# Comparing nanobody variants against an Arabidopsis BRCT domain

The target was the BRCT domain of the *Arabidopsis thaliana* protein At4g02110.

Target sequence: LPPKTYSGVKFALVGFNPIHGNSLRSKLVSGGGVDVGQFTQSCTHLIVDKLLYDDPICVAARNSGKVVVTGSWVDHSFDIGMLDNANSILY

Starting nanobody, numbered sequentially rather than by an antibody scheme: EVQLVESGGGLVQPGRSLTLSCAASGSTFSINAMGWYRQAPGKQRELVAAIAGESTGYADSVKGRFTISRDNAKNSIYLQMNSLRPEDTALYYCARSDYGDGYKIYWGQGTQVTVSS

In silico complex, binder last:
């Protein structure tokens, strides 16, 4: 099976302006990701602007076992064709 | 327009408990991402407890002692603070994050918690 980069990713984008958010969404969806629209129980990945790293939604998401990453994670995963290390937002 | 009003602060002895309340009011009410922050004199404001949907999270310094909860019928969140220590002394703020049209955070005015012998 040719893998789609984001297969199995159910994501919510939080805190991006519409232009940047749409660019990230296009990459995620084209790679097999599913946009769940809002932070919900079905969400697997919360994609945030790095300025929000310690925001309440990120803290709650991490405690619930969700993957919390930045737009850079999306861009880098897109470039390499596979999911990047989710801990990259901690550089 | 969102307004947040904290209450429940006070002076207590170490080892005692307090419950903080935050009532939200305004044109619409939706508790999707809210939290309690605190700021001690000379320190930066820090998030101590967060609630988003059914998920919660805590700063390491308060895990096991503090519990955040929500009552949607009363448009309120709460912070149960047990086993209080002098280091918990701070001005406690309720905050609500809005992610709809860009990022915005709304703050209450704060309620003082002082833990002293």
């Amino acid at each position: 099976l040719p893998p789609k980069t984001y297969s199995g990713v159910k994501f919510a984008l939080v805190g991006f302006n519409p232009i940047h958010g749409n660019s990230l969404r296009s990459k995620l969806v084209s790679g097999g990701g599913v946009d769940v629209g809002q932070f919900t129980q079905s969400c697997t990945h919360l994609i945030v602007d790095k300025l929000l790293y310690d925001d309440p939604i990120c803290v709650a998401a991490r405690n619930s076992g969700k993957v919390v990453v930045t737009g850079s994670w999306v861009d880098h995963s897109f470039d390499i064709g596979m999911l990047d290390n989710a801990n990259s937002i901690l550089y | 327009e969102v307004q947040l009003v904290e209450s429940g602060g006070g002076l207590v002895q170490p080892g005692r408990s307090l419950t903080l309340s935050c009532a939200a009011s305004g044109s619409t009410f939706s508790i999707n991402a809210m939290g309690w922050y605190r700021q001690a004199p000379g320190k930066q404001r820090e998030l101590v407890a967060a609630i988003a949907g059914e998920s919660t999270g805590y700063a390491d310094s308060v895990k096991g002692r503090f519990t955040i909860s929500r009552d949607n019928a009363k448009n309120s969140i709460y912070l149960q603070m047990n086993s209080l220590r002098p280091e918990d002394t701070a001005l406690y703020y309720c905050a609500r994050s809005d992610y709809g049209d860009g990022y915005k955070i709304y703050w209450g005015q704060g309620t003082q918690v002082t833990v002293s012998s």

All structures here were modeled, so every effect on binding is a prediction rather than a measurement.

## Round 1: M34->Q and A50->W

In the starting nanobody, M34 in CDR1 grazed target P56, while A50 in CDR2 rested against target P56 and V59. Mutating them to glutamine and tryptophan was computed to be unfavorable, so the start remained the working design.

The variant had no reliable placement on the target. Tryptophan may have been too large for alanine's space, although glutamine could also have disturbed the nanobody's core.

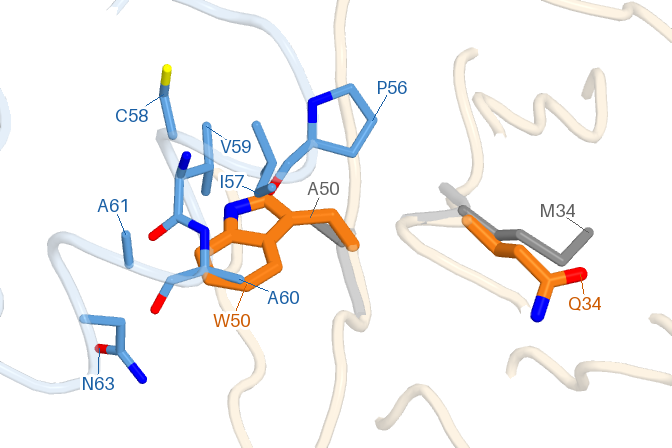
A50->W and M34->Q near target P56, I57 and V59, with old side chains gray, new ones orange and target residues blue. These views use one predicted model apiece and draw its polar contacts as dashes; a bond that most other predictions lack is treated as absent in the text.

## Round 2: A33->G and Y103->T

Binder A33 in CDR1 touched target I57, and Y103 in CDR3 lay against target L52 and D55, hydrogen bonding to the latter. Shortening both side chains was computed to be strongly unfavorable, and neither mutation was kept.

No dependable complex emerged. Glycine removes a methyl group and threonine lacks tyrosine's reach, so either could have left a gap at the interface.

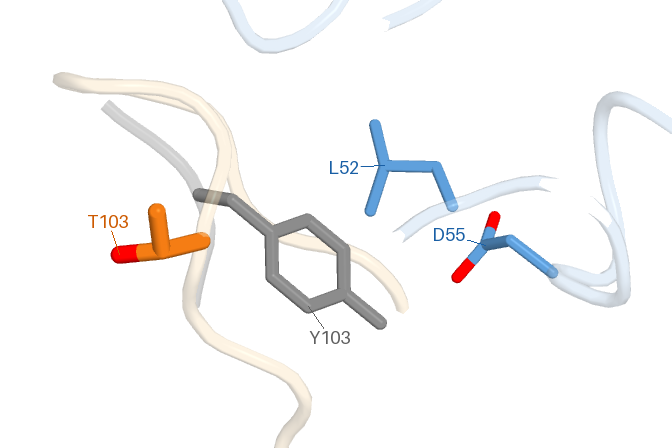
Y103->T beside target L52 and D55.

## Round 3: G35->N and Y103->R

Asparagine replaced CDR1 G35, which skimmed target P56, and arginine replaced Y103, the binder's contact with target L52 and D55. The combination was computed to be strongly unfavorable and was dropped.

The binding orientation was uncertain, and the two effects could not be separated. One possibility was that position 35 had no room for a side chain.

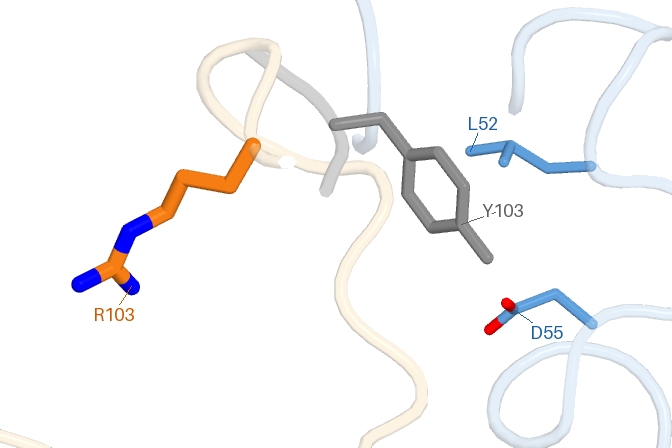
Y103->R with target L52 and D55.

## Round 4: A33->L and E54->S

This round enlarged binder A33, next to target I57, and shortened CDR2 E54, which hydrogen bonded to target Q41. The result was computed to be strongly unfavorable, leaving the working design unchanged.

New contacts could not be assigned. Leucine might have crowded target I57 despite their compatible nonpolar chemistry, or serine might have fallen short of target Q41.

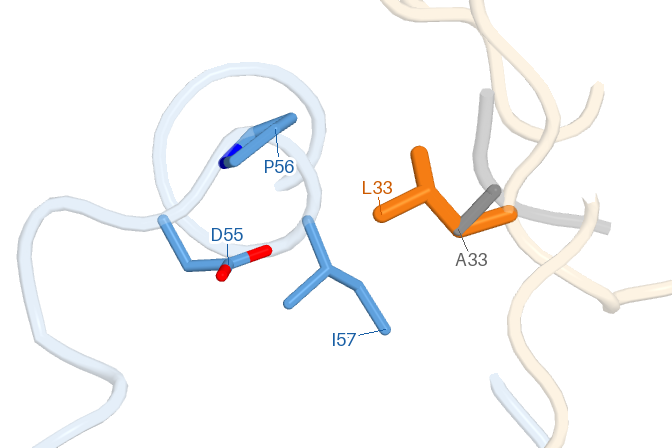
A33->L near target D55, P56 and I57.

## Round 5: A52->Y and T56->Q

Both mutations lay in CDR2, where A52 nestled against target F39 and I57, and the backbone of T56 hydrogen bonded to target N63. Together they were computed to be unfavorable and were set aside.

The model settled on no trustworthy arrangement. Glutamine could in principle preserve a backbone bond, which made tyrosine's bulk a plausible but unproven cause.

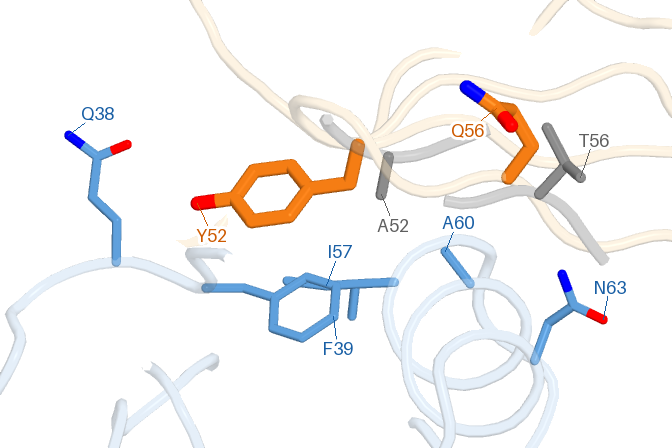
A52->Y and T56->Q among target F39, I57 and N63.

## Round 6: A50->V and Y99->F

Binder A50, touching target P56 and V59, became valine. Phenylalanine replaced CDR3 Y99, which contacted target V14, D55 and I57 and hydrogen bonded to that aspartate. The pair was computed to be strongly unfavorable and was discarded.

Although both mutations looked conservative, the complex was poorly defined. Phenylalanine lacks the hydroxyl that can bond to a carboxylate, and branched valine may have been a tight fit.

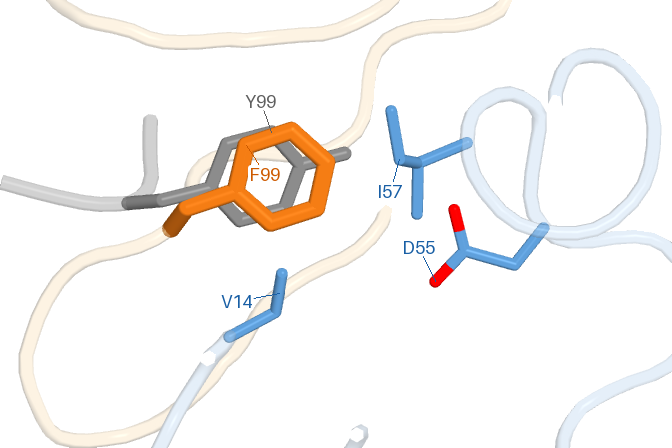
Y99->F beside target V14, D55 and I57.

## Round 7: M34->G and Y99->L

Glycine replaced binder M34, at the edge of target P56, while leucine replaced Y99 against target V14, D55 and I57. This variant was computed to be strongly unfavorable, and the start was retained.

Without a credible complex, the cause remained open. Leucine offers neither a flat ring nor a hydroxyl, and removing methionine's side chain may have loosened the fold.

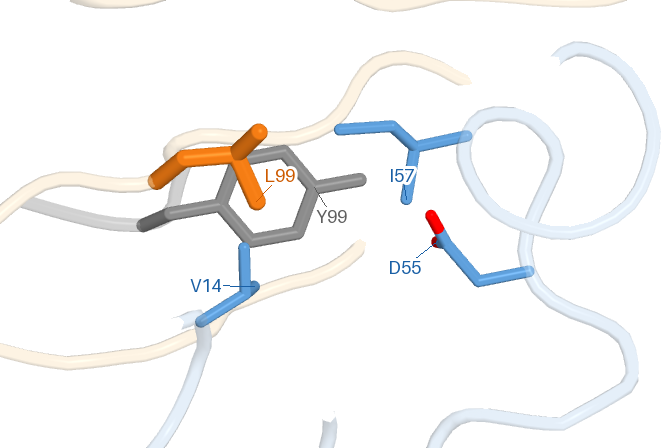
Y99->L with target V14, D55 and I57.

## Round 8: G35->K and G57->H

Two binder glycines gained side chains: G35, lightly touching target P56, and G57 in CDR2, brushing target V59, A60 and N63. The additions were computed to be strongly unfavorable and were not carried forward.

The nanobody could not be positioned with confidence. Sparse contacts need not mean spare room, and these glycines may have allowed the two proteins to approach closely.

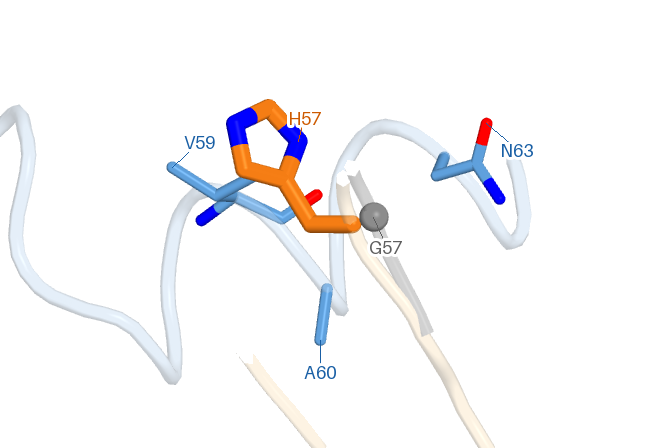
G57->H near target V59, A60 and N63.

## Round 9: A52->P and Y99->H

Proline replaced binder A52 beside target F39 and I57, and histidine replaced Y99 beside target V14, D55 and I57. Computed to be strongly unfavorable, the pair left the working design as it was.

No clear binding mode remained. Proline could have distorted the CDR2 backbone, while the shorter histidine might not have reached target D55.

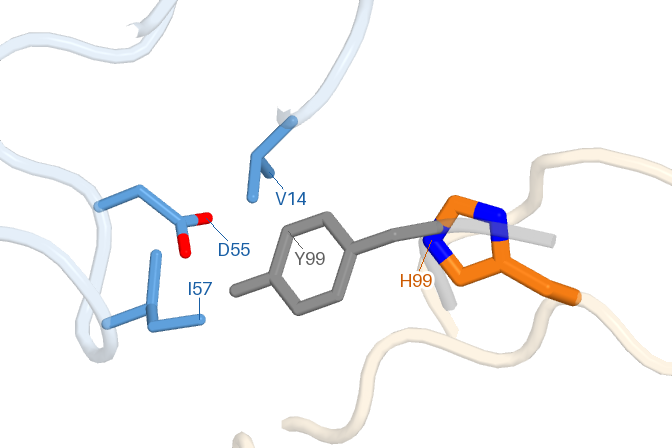
Y99->H alongside target V14, D55 and I57.

## Round 10: S97->T

S97 in CDR3 hydrogen bonded to target D55. Its mutation to threonine, which adds a methyl group, was computed to be favorable and entered the working design.

T97 itself only grazed target D55 and P56. Elsewhere, binder I31 met target V14, and Y99 gained a hydrogen bond to the backbone of target I57. Binder Y37 and A50 lost contact with target P56 and V59, respectively. The predicted benefit probably came from repositioning neighboring residues.

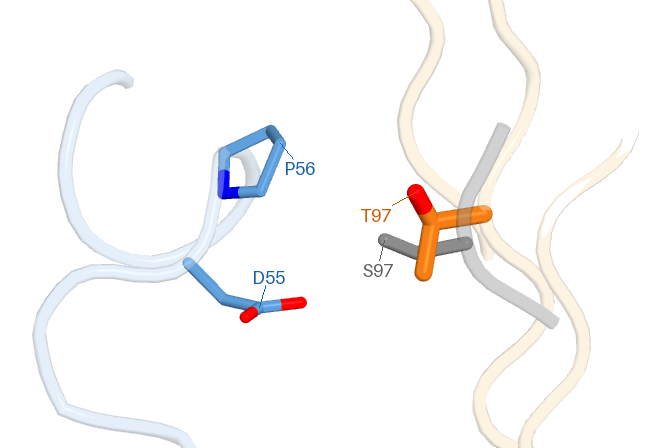
S97->T next to target D55 and P56.

## Round 11: A50->D

Binder A50, now resting only on target P56, became aspartate. This single mutation was computed to be strongly unfavorable and was rejected.

No reliable contacts could be read from the variant. A carboxylate pressed against a nonpolar patch would likely shed water without finding a compensating partner.

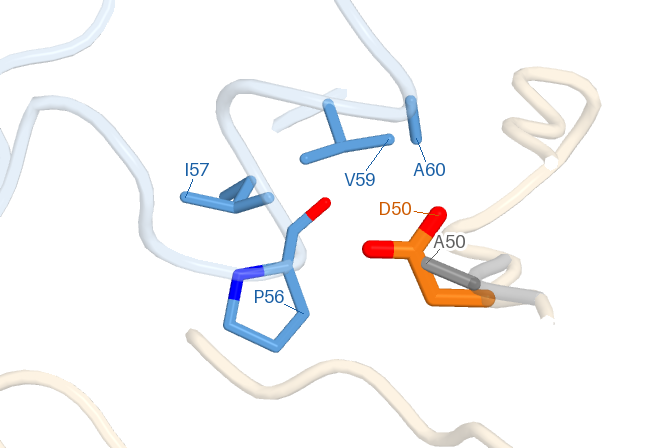
A50->D near target P56, I57, V59 and A60.

## Round 12: G53->S

Serine replaced G53 in CDR2, which made only glancing contact with target F39. The mutation was computed to be roughly neutral and was not adopted.

S53 leaned on target F39 and hydrogen bonded to its backbone. Binder Y99 and Y103 gained bonds to the backbones of target G15 and K50, respectively, but both left target L52, and binder I31 left target V14. Gains and losses may have canceled.

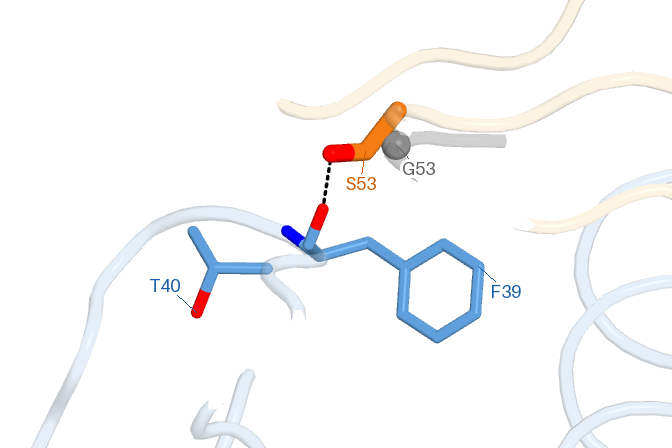
G53->S beside target F39 and T40.

## Round 13: Y103->R and I105->E

Within CDR3, Y103 contacted target L52 and hydrogen bonded to target D55, whereas I105 had no consistent target partner. Substituting arginine and glutamate was computed to be favorable, and both joined T97 in the working design.

R103 formed salt bridges with target D49 and D55 and bonded to the backbone of target K50, despite that lysine's nearby positive charge. Binder Y99 gained a backbone bond with target G15, and binder L47 and D101 reached target D54 and P18, respectively.

Arginine plausibly suited this acidic patch, though E105 may have contributed without steadily touching the target. In hindsight, G35->N was the likelier problem in round 3, although that variant also lacked T97 and E105.

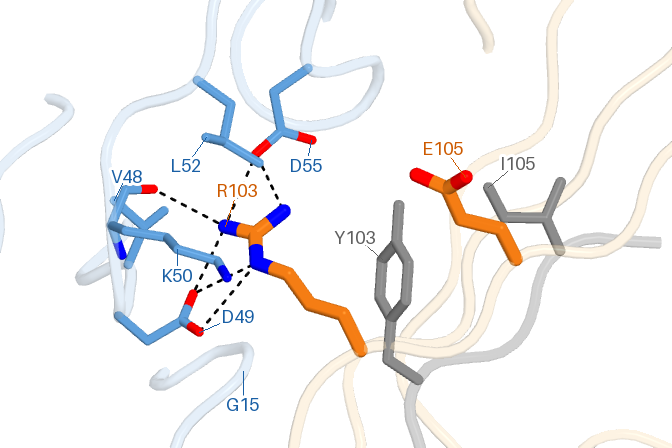
Y103->R and I105->E with target D49, K50, L52 and D55.

## Round 14: Y99->A and R103->K

Binder Y99 now touched target V14 and hydrogen bonded to target G15, D55 and I57, while R103 paired with target D49 and D55. Their replacement by alanine and lysine was computed to be strongly unfavorable, so both residues stayed.

The variant lacked a convincing orientation. Lysine preserved the charge, suggesting that the missing aromatic ring mattered, but arginine's hydrogen bonding geometry was lost too.

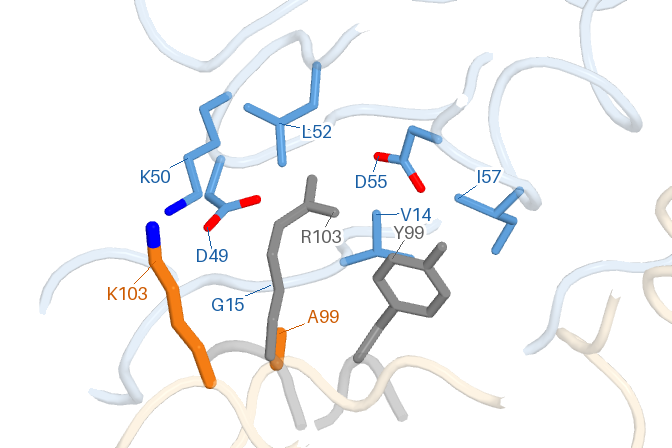
Y99->A and R103->K among target V14, G15, D49, D55 and I57.

## Round 15: F29->S and G53->S

Serines replaced CDR1 F29, which had no lasting target contact, and CDR2 G53, which skimmed target F39. The pair was computed to be favorable and was carried forward.

The backbone of S29 bonded to target Q38, and S53 again touched target F39 and bonded to its backbone. Binder I31 gained contacts with target F39 and I57, and A50 regained target V59. Binder S55 lost target A60 and S64, and L47 lost target D54.

Since G53->S alone had been neutral, the gain may have depended on F29->S or on the intervening CDR3 mutations.

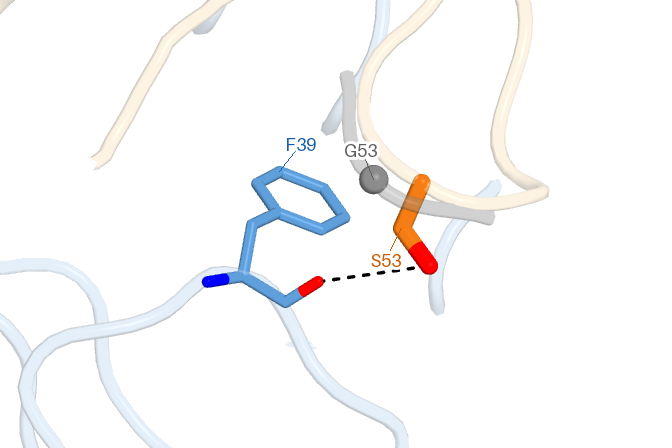
G53->S against target F39.

## Round 16: S29->A and S55->A

Two binder serines lost their hydroxyls: S29, whose backbone bonded to target Q38, and CDR2 S55, which touched target F39. The change was computed to be unfavorable, and the working design kept both serines.

A55 contacted target F39 and A60, but A29 had no steady partner. Binder Y99 lost its bonds to the backbones of target G15 and I57, and A50 lost target V59. Either serine may have helped align the wider interface.

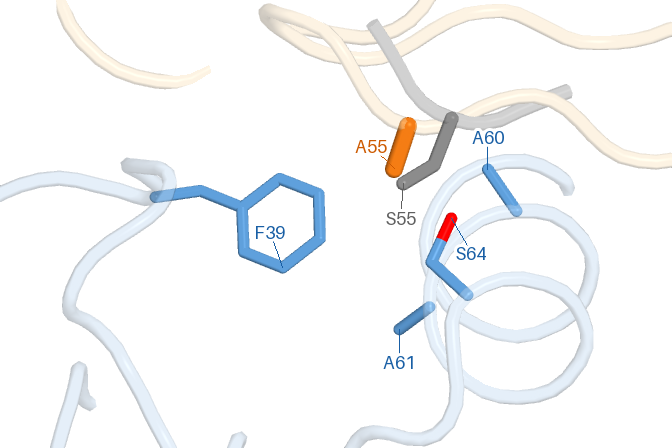
S55->A near target F39, A60 and S64.

## Round 17: N32->I and R103->K

Isoleucine replaced CDR1 N32, which had no persistent target contact. Lysine replaced binder R103, which by this stage formed a salt bridge only with target D55. The variant was computed to be strongly unfavorable and was not kept.

K103 preserved that bridge and touched target L52, but binder S29 lost target Q38, and I31 lost target Q38 and F39. These losses suggested that isoleucine disturbed CDR1, although a cost from lysine could not be excluded.

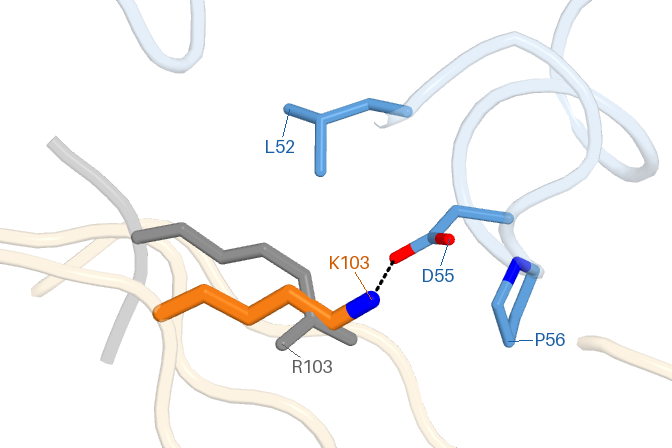
R103->K beside target L52, D55 and P56.

## The final design and what the target favors

The best design, from round 15, carried F29->S, G53->S, S97->T, Y103->R and I105->E. It was computed to be far more favorable than the start, with a confidently modeled interface.

Final sequence: EVQLVESGGGLVQPGRSLTLSCAASGSTSSINAMGWYRQAPGKQRELVAAIASESTGYADSVKGRFTISRDNAKNSIYLQMNSLRPEDTALYYCARTDYGDGRKEYWGQGTQVTVSS

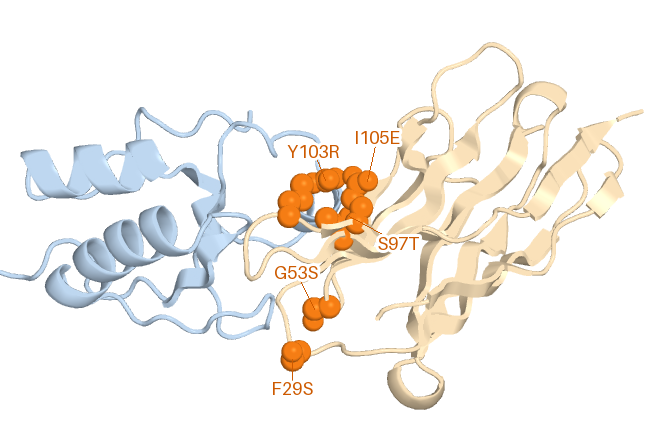
The whole final complex, with the target pale blue, the binder pale orange and side chains that differ from the start as orange spheres.

The predictions favored a CDR3 built around target D55. Binder Y99 supplied a ring against target V14 and I57 plus hydrogen bonds, R103 supplied the opposing charge, and threonine was preferred to serine at 97. Binder D101 and G102 extended the interface to target P18 and F16. Around target Q38 and F39, the favored arrangement combined nonpolar I31 with small, polar serines at binder positions 29, 53 and 55.

Across target F39, P56, I57 and V59, the predictions favored a compact nonpolar surface of binder A33, A50 and A52, flanked by framework L47. The clearest thing to avoid was a negative charge at binder position 50. Paired mutations also argued, less conclusively, against enlarging those alanines, adding side chains at binder G35 or G57, replacing Y99, or exchanging R103 for lysine.